# Fitting an antibody to a Succinivibrio LprI family protein

Target, a lysozyme inhibitor LprI family protein from Succinivibrio: MKTKLSWIFILCFLFQSYALADADDDFKQCSLLAEDDFALSECYNSAISAYEKRVMSALNDILNADIEDSYKMDLKNSHRAWINYKEMTSKVIYSAQDGIAASVISSDFILKTTKQHALILEDLKKTLGLL

Starting antibody Fv: VH: EVQLQESGPSLVKPSQTLSLTCSVTGDSITFGAWSWIRKFPGNKLEYMGYIDFDGDTDYHPSLKSRISITRDTSKNQYYLQLNSVTTEDTATYYCASTKRNVWGAGTTVTVSS VL: DIVLTQSPATLSVTPGDSVSLSCRASQSVGKILHWYQQKSHESPRLLIKYTSIRESGIPSRFSGSGSGTDFTLSINSVETEDFGMYFCQQDYTWLPTFGGGTKLEIK

Predicted complex (target, then binder):
Amino acid sequence: MKTKLSWIFILCFLFQSYALADADDDFKQCSLLAEDDFALSECYNSAISAYEKRVMSALNDILNADIEDSYKMDLKNSHRAWINYKEMTSKVIYSAQDGIAASVISSDFILKTTKQHALILEDLKKTLGLL
Amino acid sequence: EVQLQESGPSLVKPSQTLSLTCSVTGDSITFGAWSWIRKFPGNKLEYMGYIDFDGDTDYHPSLKSRISITRDTSKNQYYLQLNSVTTEDTATYYCASTKRNVWGAGTTVTVSS
Amino acid sequence: DIVLTQSPATLSVTPGDSVSLSCRASQSVGKILHWYQQKSHESPRLLIKYTSIRESGIPSRFSGSGSGTDFTLSINSVETEDFGMYFCQQDYTWLPTFGGGTKLEIK
Repeated sequence: MKTKLSWIFILCFLFQSYALADADDDFKQCSLLAEDDFALSECYNSAISAYEKRVMSALNDILNADIEDSYKMDLKNSHRAWINYKEMTSKVIYSAQDGIAASVISSDFILKTTKQHALILEDLKKTLGLL
Repeated sequence: EVQLQESGPSLVKPSQTLSLTCSVTGDSITFGAWSWIRKFPGNKLEYMGYIDFDGDTDYHPSLKSRISITRDTSKNQYYLQLNSVTTEDTATYYCASTKRNVWGAGTTVTVSS
Repeated sequence: DIVLTQSPATLSVTPGDSVSLSCRASQSVGKILHWYQQKSHESPRLLIKYTSIRESGIPSRFSGSGSGTDFTLSINSVETEDFGMYFCQQDYTWLPTFGGGTKLEIK
């Protein structure tokens, strides 16, 4: 009982930390439990979606802030360039590799670049004092 | 789960403007691009255009002079306006995000006197 | 922009037959070519993405191949639920385009 309650308390603390951190830990847990390529693909899609929501939340917060219009324009252009980079690179991956390997490599690339973009925008929010 | 639903009139007279609404649930329309696609009675599909995350648009060259795609992010809706319609615009109209593999059910619009 | 030409326009078959549907692009699209099925009164359904990758839930009797300008959708042992329209779509350019379609119908 005491050791089971102690582990439950530790797990609750860890889950609370995950809710405040990012989707990486959720992805790792999901991928460990995935039994086939479809289940793995759903893990990628869920993690990518979580980071996309963080990207857009941070982007919208900056764009709605009381800051210079030229800064907002540069940010929109930067974000569009990132979208283009992400999509063009995914097409290269699919052209260079066949079948499920291409899908996995592309999904992993998209997850990594979307996470990085979210972190950059969230750091910009901190720099601008918009926490 | 992302869902899209078209709404608007089923009958439009020639020379009028066709206006359709796409209502999106399960995701924000500020995530990526959202499209209008139509299917003609002969079963041909045409990608009409899209509206991007920041409201920028791109249109099929043959429609560019008479199409407008707009959005209302507070309602999570985006819209099609097609001006000066003719009977050749009779089609089933879909809102879609093909990159996400999600499509609306489609709405059939007939252009007739 | 990129024209996708599908052939044949109509393919009449008996359930159990195996068929191949062709899509030819006016210029290379690499492997960025997708296949959709559309039955009457339904939205298009994605079958094959990126030339050869089956979408989740698509039966293994559907397969895709090709590269560049020439692409094939194959259906081994057609079932009664497979009858309908089949479209290829390129997503290589900023504005995607669709092929003219192939109607698969019962003989």

The site is mostly helical, including the target's M56, R80, K91 and Y94, plus a loop carrying D98 and G99. Antibody residues are marked HC (heavy chain) or LC (light chain); unmarked residues are the target's. Numbering is sequential along each chain.

All structures and binding effects here are computed estimates, not measurements. Each step is compared with the reference, the best design so far.

## The light-chain loops and the heavy-chain edge

Problem 1. HC K99 sits near K91, LC G30 grazes S95, LC I53 packs against Y94 and G99, and LC S56 against F38. Does HC K99R + LC G30R + LC I53V + LC S56G strengthen predicted binding?

Solution. Yes, predicted binding strengthens, and this becomes the reference. HC R99 forms a salt bridge with E87, though near positive K86. LC R30 packs against S95, LC V53 meets G99 and S103, and LC G56 releases F38. Better charge pairing may contribute, but no mutation is isolated.

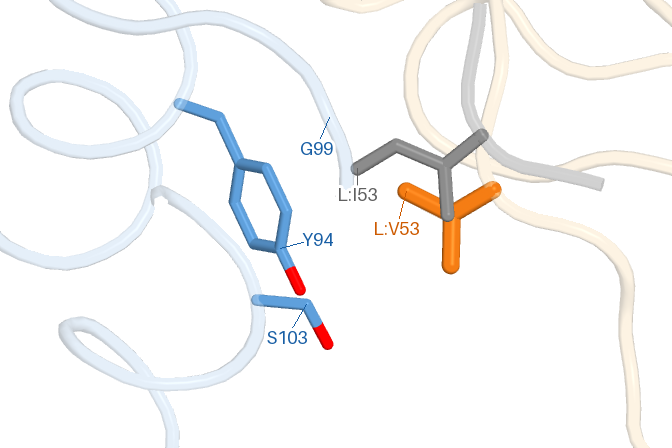
LC I53V beside Y94, G99 and S103, with the old side chain gray, the new orange and the target blue. Only one of the repeated predictions is pictured each time, with dashes for its possible hydrogen bonds; the discussion ignores those that don't recur across predictions.

Problem 2. In CDR-H1, HC T30 brushes M56 and N60, and HC F31 rests on M56. Is HC T30D + HC F31I a good or bad idea for modelled binding?

Solution. Neither, really: modelled binding holds steady, and the reference stays. HC I31 adds E52 and keeps M56, suggesting an aromatic ring is unnecessary there. HC D30 remains peripheral.

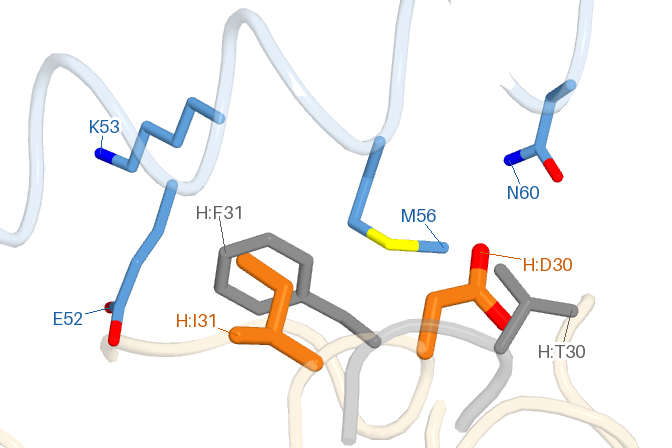
HC F31I + HC T30D beside E52, K53, M56 and N60.

Problem 3. HC D52 grazes R80, HC T98 has no steady contact, LC R30 meets S95, and LC V53 meets G99 and S103. Does predicted binding survive HC D52V + HC T98L + LC R30G + LC V53I intact?

Solution. No, it is predicted to weaken. The heavy-chain replacements gain nothing, LC G30 loosens from S95, and LC I53 trades S103 for Y94. Undoing part of step 1, or removing an acid near R80, may be responsible.

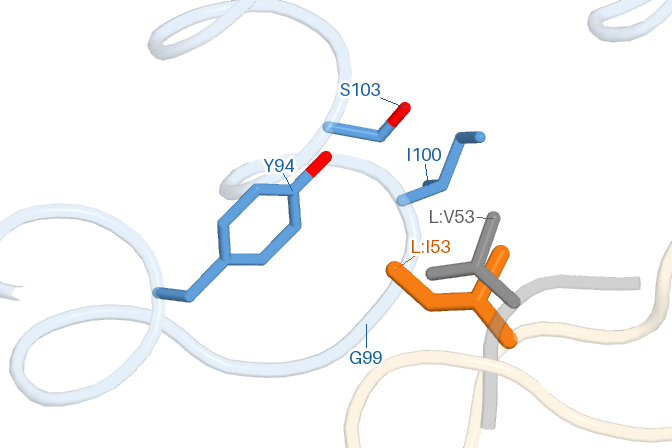
LC V53I beside Y94, G99 and S103.

## Charged and aromatic contacts across the site

Problem 4. HC D56 pairs with R80 and LC K31 with D98; LC I32 packs against K91 and LC Y50 against Y94. Might I ask whether HC D56G + LC K31H + LC I32R + LC Y50L reduces the computed hold?

Solution. Yes, the computed hold is greatly reduced, with no reliable placement of the antibody. Two salt bridges probably go, and an arginine would face positive K91.

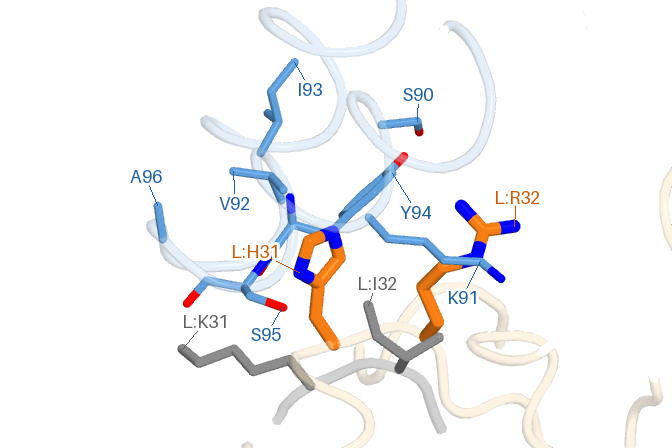
LC K31H + LC I32R, overlaid on the reference pose near K91, Y94 and S95.

Problem 5. HC F31 rests on M56, and LC S52 skims G99. If we make HC F31I + LC S52N, do we lose predicted affinity?

Solution. No, predicted affinity is kept, and the reference stays. HC I31 still covers M56, while LC N52 hydrogen-bonds to D98 and the G99 backbone. An amide suits that loop, yet brings no clear gain here.

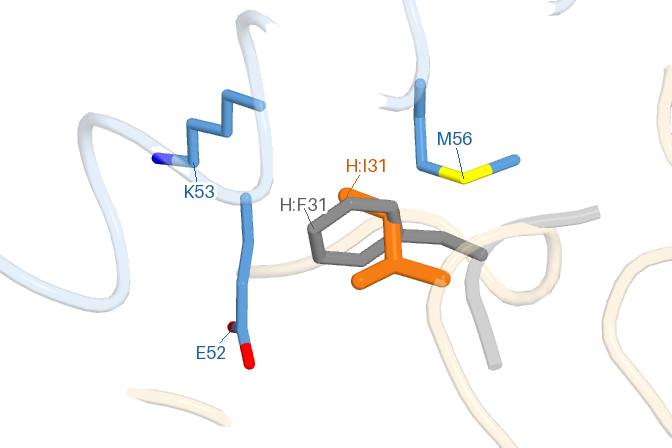
HC F31I beside E52, K53 and M56.

Problem 6. HC D54 touches K76 and pairs with R80. LC R30 meets S95, LC Y50 meets Y94, and LC V53 meets G99 and S103. Is modelled binding impaired by HC D54R + LC R30L + LC Y50W + LC V53T?

Solution. Yes, modelled binding is severely impaired, and the pose becomes uncertain. Placing arginine against two positive side chains is one plausible cause.

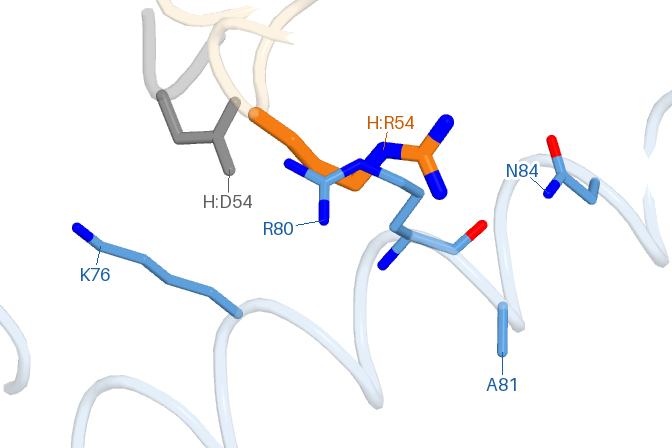
HC D54R, overlaid on the reference pose near K76 and R80.

Problem 7. HC F31 lies against M56, and LC R30 against S95. Does HC F31R + LC R30Q strengthen the predicted hold?

Solution. No, the predicted hold is far weaker, with no dependable pose. The patch at M56 accepts phenylalanine or isoleucine but may reject a charge, especially near K53. The light-chain mutation could also matter.

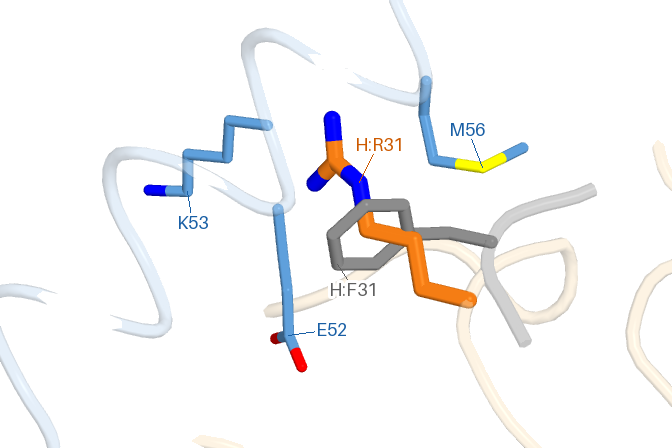
HC F31R beside E52, K53 and M56.

Problem 8. LC K31 forms a salt bridge with D98, and LC R54 packs against F38. Is LC K31V + LC R54W a good or bad idea for computed binding?

Solution. A bad idea: computed binding drops sharply, leaving the placement unresolved. Valine cannot pair with D98, and tryptophan may fit poorly beside F38.

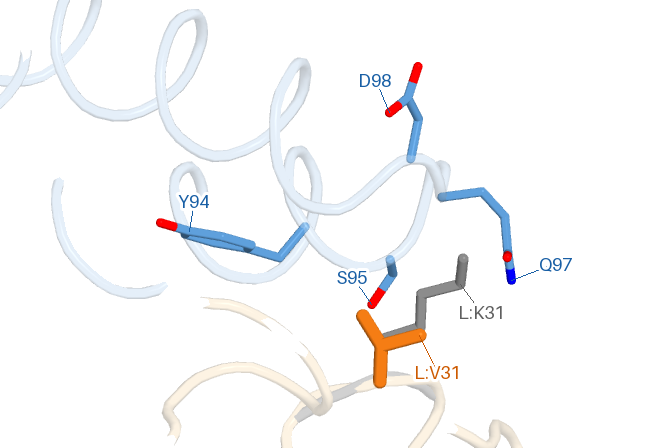
LC K31V beside Y94, S95, Q97 and D98.

Problem 9. HC D52 grazes R80, while HC D54 pairs with it and touches K76. LC D91 has a backbone hydrogen bond with K91, which LC Y92 brushes. Does predicted binding survive HC D52Q + HC D54N + LC D91T + LC Y92I intact?

Solution. No, it is predicted to weaken greatly, and no trustworthy pose emerges. Three acids disappear opposite positive residues, probably costing electrostatic attraction.

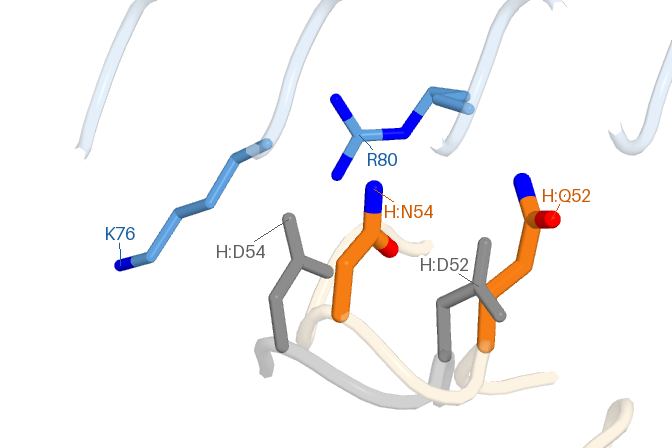
HC D54N + HC D52Q, overlaid on the reference pose near K76 and R80.

Problem 10. HC R99 pairs with E87 and LC K31 with D98; LC I32 meets K91 and LC Y50 meets Y94. May I ask whether HC R99H + LC K31T + LC I32K + LC Y50W reduces the modelled hold?

Solution. Yes, the modelled hold falls steeply, and the pose is unreliable. As in step 4, salt bridges are likely lost while a positive charge approaches K91.

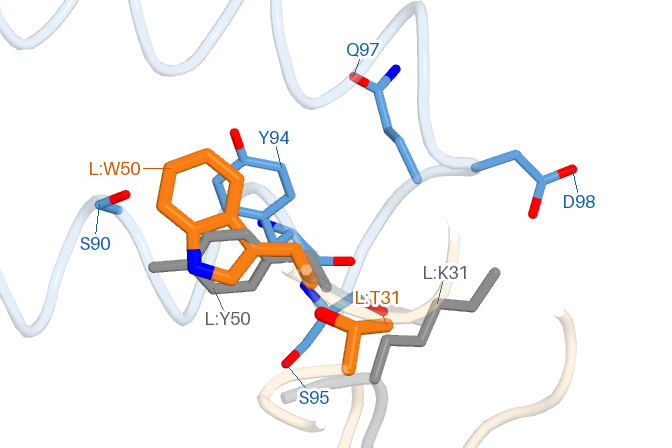
LC Y50W + LC K31T, overlaid on the reference pose near Y94 and D98.

## CDR-H1, CDR-H2 and CDR-L2

Problem 11. HC T30 brushes M56 and N60, HC F31 rests on M56, HC T57 has no steady contact, and LC S52 skims G99. If we make HC T30D + HC F31I + HC T57A + LC S52N, do we lose predicted affinity?

Solution. No, we gain predicted affinity, and this becomes the reference. HC D30 hydrogen-bonds to N60, HC I31 packs against E52, K53 and M56, and LC N52 bonds to D98 and G99. Three of these mutations appeared without benefit in steps 2 and 5, so either their combination helps or HC A57, still out of contact, acts indirectly.

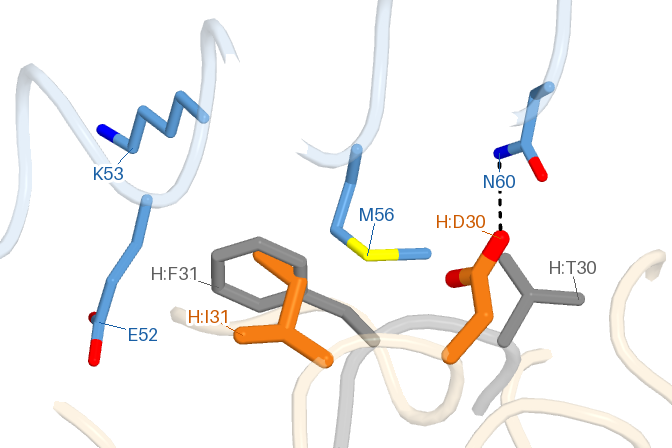
HC F31I + HC T30D beside E52, K53, M56 and N60.

Problem 12. HC D52 lightly touches R80, and HC D56 forms a salt bridge with it. Is computed binding impaired by HC D52T + HC D56E?

Solution. Not at all: computed binding is enhanced, and both mutations enter the reference. HC T52 has no steady contact and HC E56 only grazes R80, so the contacts do not explain the gain. HC D54 still pairs with R80.

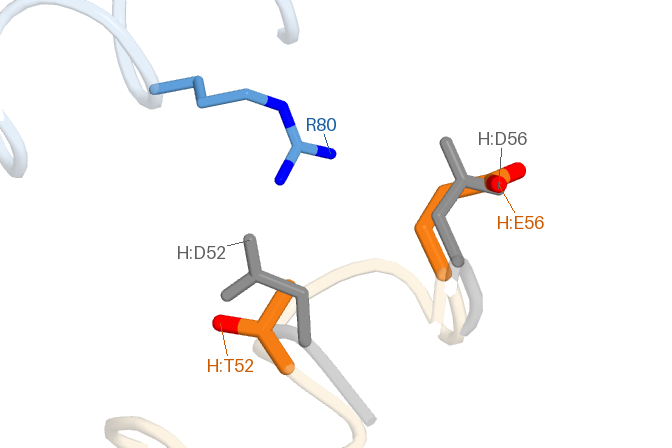
HC D56E + HC D52T beside R80.

Problem 13. LC Y50 packs against Y94, and LC E55 brushes F38. Does LC Y50E + LC E55N strengthen predicted binding?

Solution. No, predicted binding is much weaker, with no credible pose. Glutamate is probably a poor substitute for a ring against Y94.

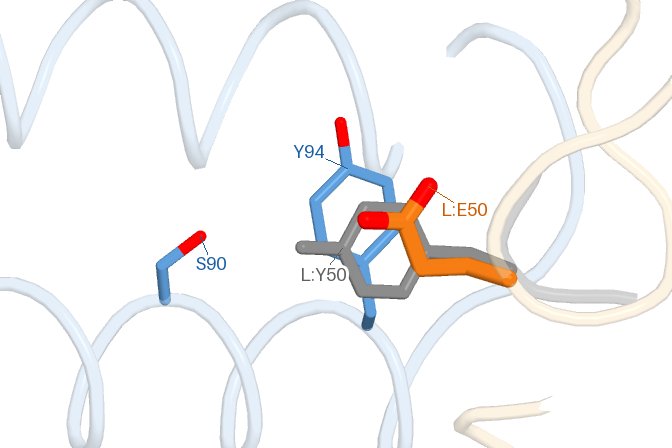
LC Y50E, overlaid on the reference pose near S90 and Y94.

Problem 14. HC D30 hydrogen-bonds to N60, and HC I31 meets E52, K53 and M56. LC Y50 meets Y94, and LC D91 has its backbone bond with K91. Is HC D30A + HC I31L + LC Y50F + LC D91S a good or bad idea for modelled binding?

Solution. A bad idea: modelled binding drops heavily. HC A30 swaps the N60 bond for packing on M56, and HC L31 loses K53, while both light-chain contacts persist. Losing the tyrosine hydroxyl or the acid near K91 might matter, but the contacts hardly explain so large a fall.

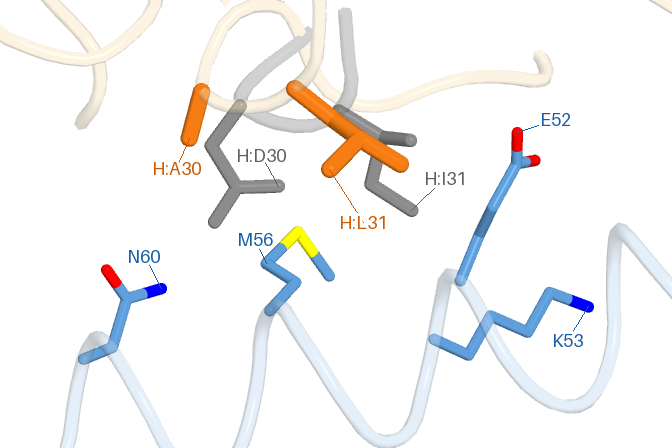
HC I31L + HC D30A beside E52, K53, M56 and N60.

## The CDR-H3 loop and the flanking contacts

Problem 15. HC R99 now pairs with E52. LC Y50 meets Y94, LC V53 meets Y94 and G99, and LC E55 brushes F38. Does predicted binding survive HC R99G + LC Y50F + LC V53S + LC E55F intact?

Solution. No, it is predicted to weaken drastically, and the placement is uncertain. Glycine removes a salt bridge, and serine probably thins the packing around Y94.

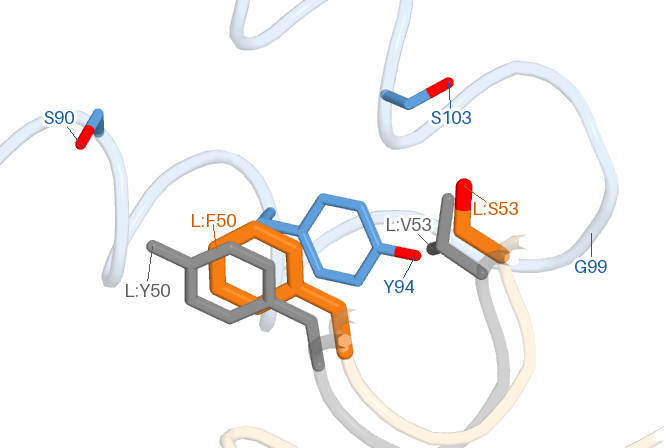
LC V53S + LC Y50F beside Y94, G99 and S103.

Problem 16. HC F53 nestles among M56, L59, K76, H79, R80 and I83. HC D30 bonds to N60, HC E56 grazes R80, and HC R100 grazes S49. Might I ask whether HC D30P + HC F53P + HC E56A + HC R100S reduces the computed hold?

Solution. Yes, the computed hold is far weaker, without a convincing pose. Proline is unlikely to fill the phenylalanine's pocket, and both prolines could distort their loops.

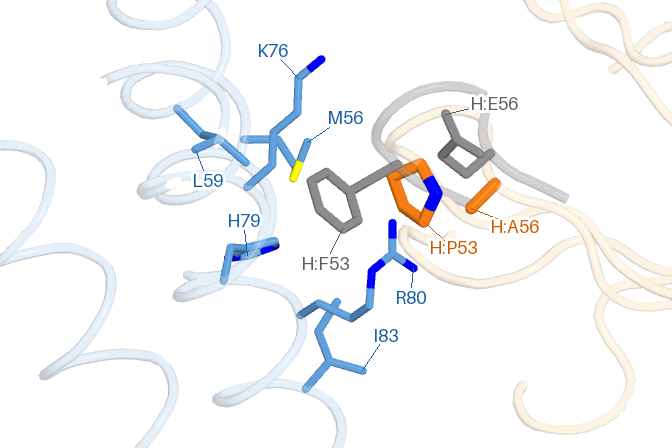
HC F53P + HC E56A, overlaid on the reference pose near M56, L59, R80 and I83.

Problem 17. HC D58 has no steady contact, and LC N52 bonds to D98 and G99. If we make HC D58E + LC N52S, do we lose predicted affinity?

Solution. No, predicted affinity is kept, and the reference stays. HC E58 remains out of contact and LC S52 only skims G99, so the asparagine's bonds appear dispensable.

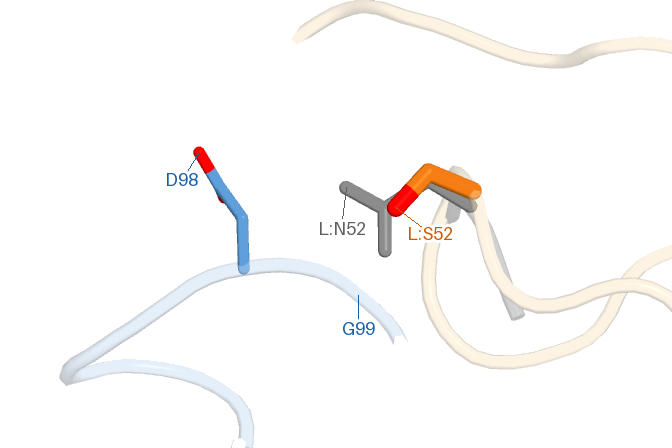
LC N52S beside D98 and G99.

## What the target wants

The best design combines steps 1, 11 and 12. Its predicted binding is far better than the starting antibody's, with a moderately confident interface.

Final antibody: VH: EVQLQESGPSLVKPSQTLSLTCSVTGDSIDIGAWSWIRKFPGNKLEYMGYITFDGEADYHPSLKSRISITRDTSKNQYYLQLNSVTTEDTATYYCASTRRNVWGAGTTVTVSS VL: DIVLTQSPATLSVTPGDSVSLSCRASQSVRKILHWYQQKSHESPRLLIKYTNVREGGIPSRFSGSGSGTDFTLSINSVETEDFGMYFCQQDYTWLPTFGGGTKLEIK

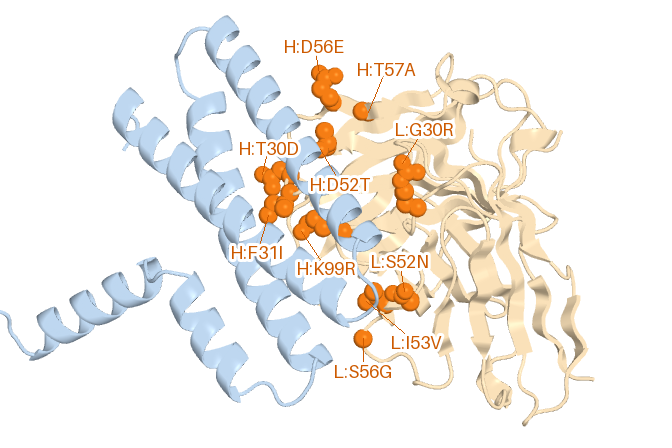
The final complex, target pale blue and antibody pale orange, with side chains that differ from the start as orange spheres.

The predictions favor a large hydrophobic residue at HC F53, in the pocket around L59 and I83, and nonpolar packing at HC I31 against M56, with HC D30 bonding to N60. They favor opposite charges across the interface: HC D54 with R80, LC K31 with D98, and HC R99 with a target glutamate, E52 in the final design. Near K91 and Y94 they favor nonpolar LC I32 and LC V53, the backbone bond from LC D91, and tyrosine at LC Y50; every variant replacing that tyrosine fares far worse.

They disfavor positive charges facing R80, K91 or M56, prolines in the contacting heavy-chain loops, and loss of those three charge pairs, though the HC D56 bridge appears expendable. Because every step combines mutations, these preferences remain inferences.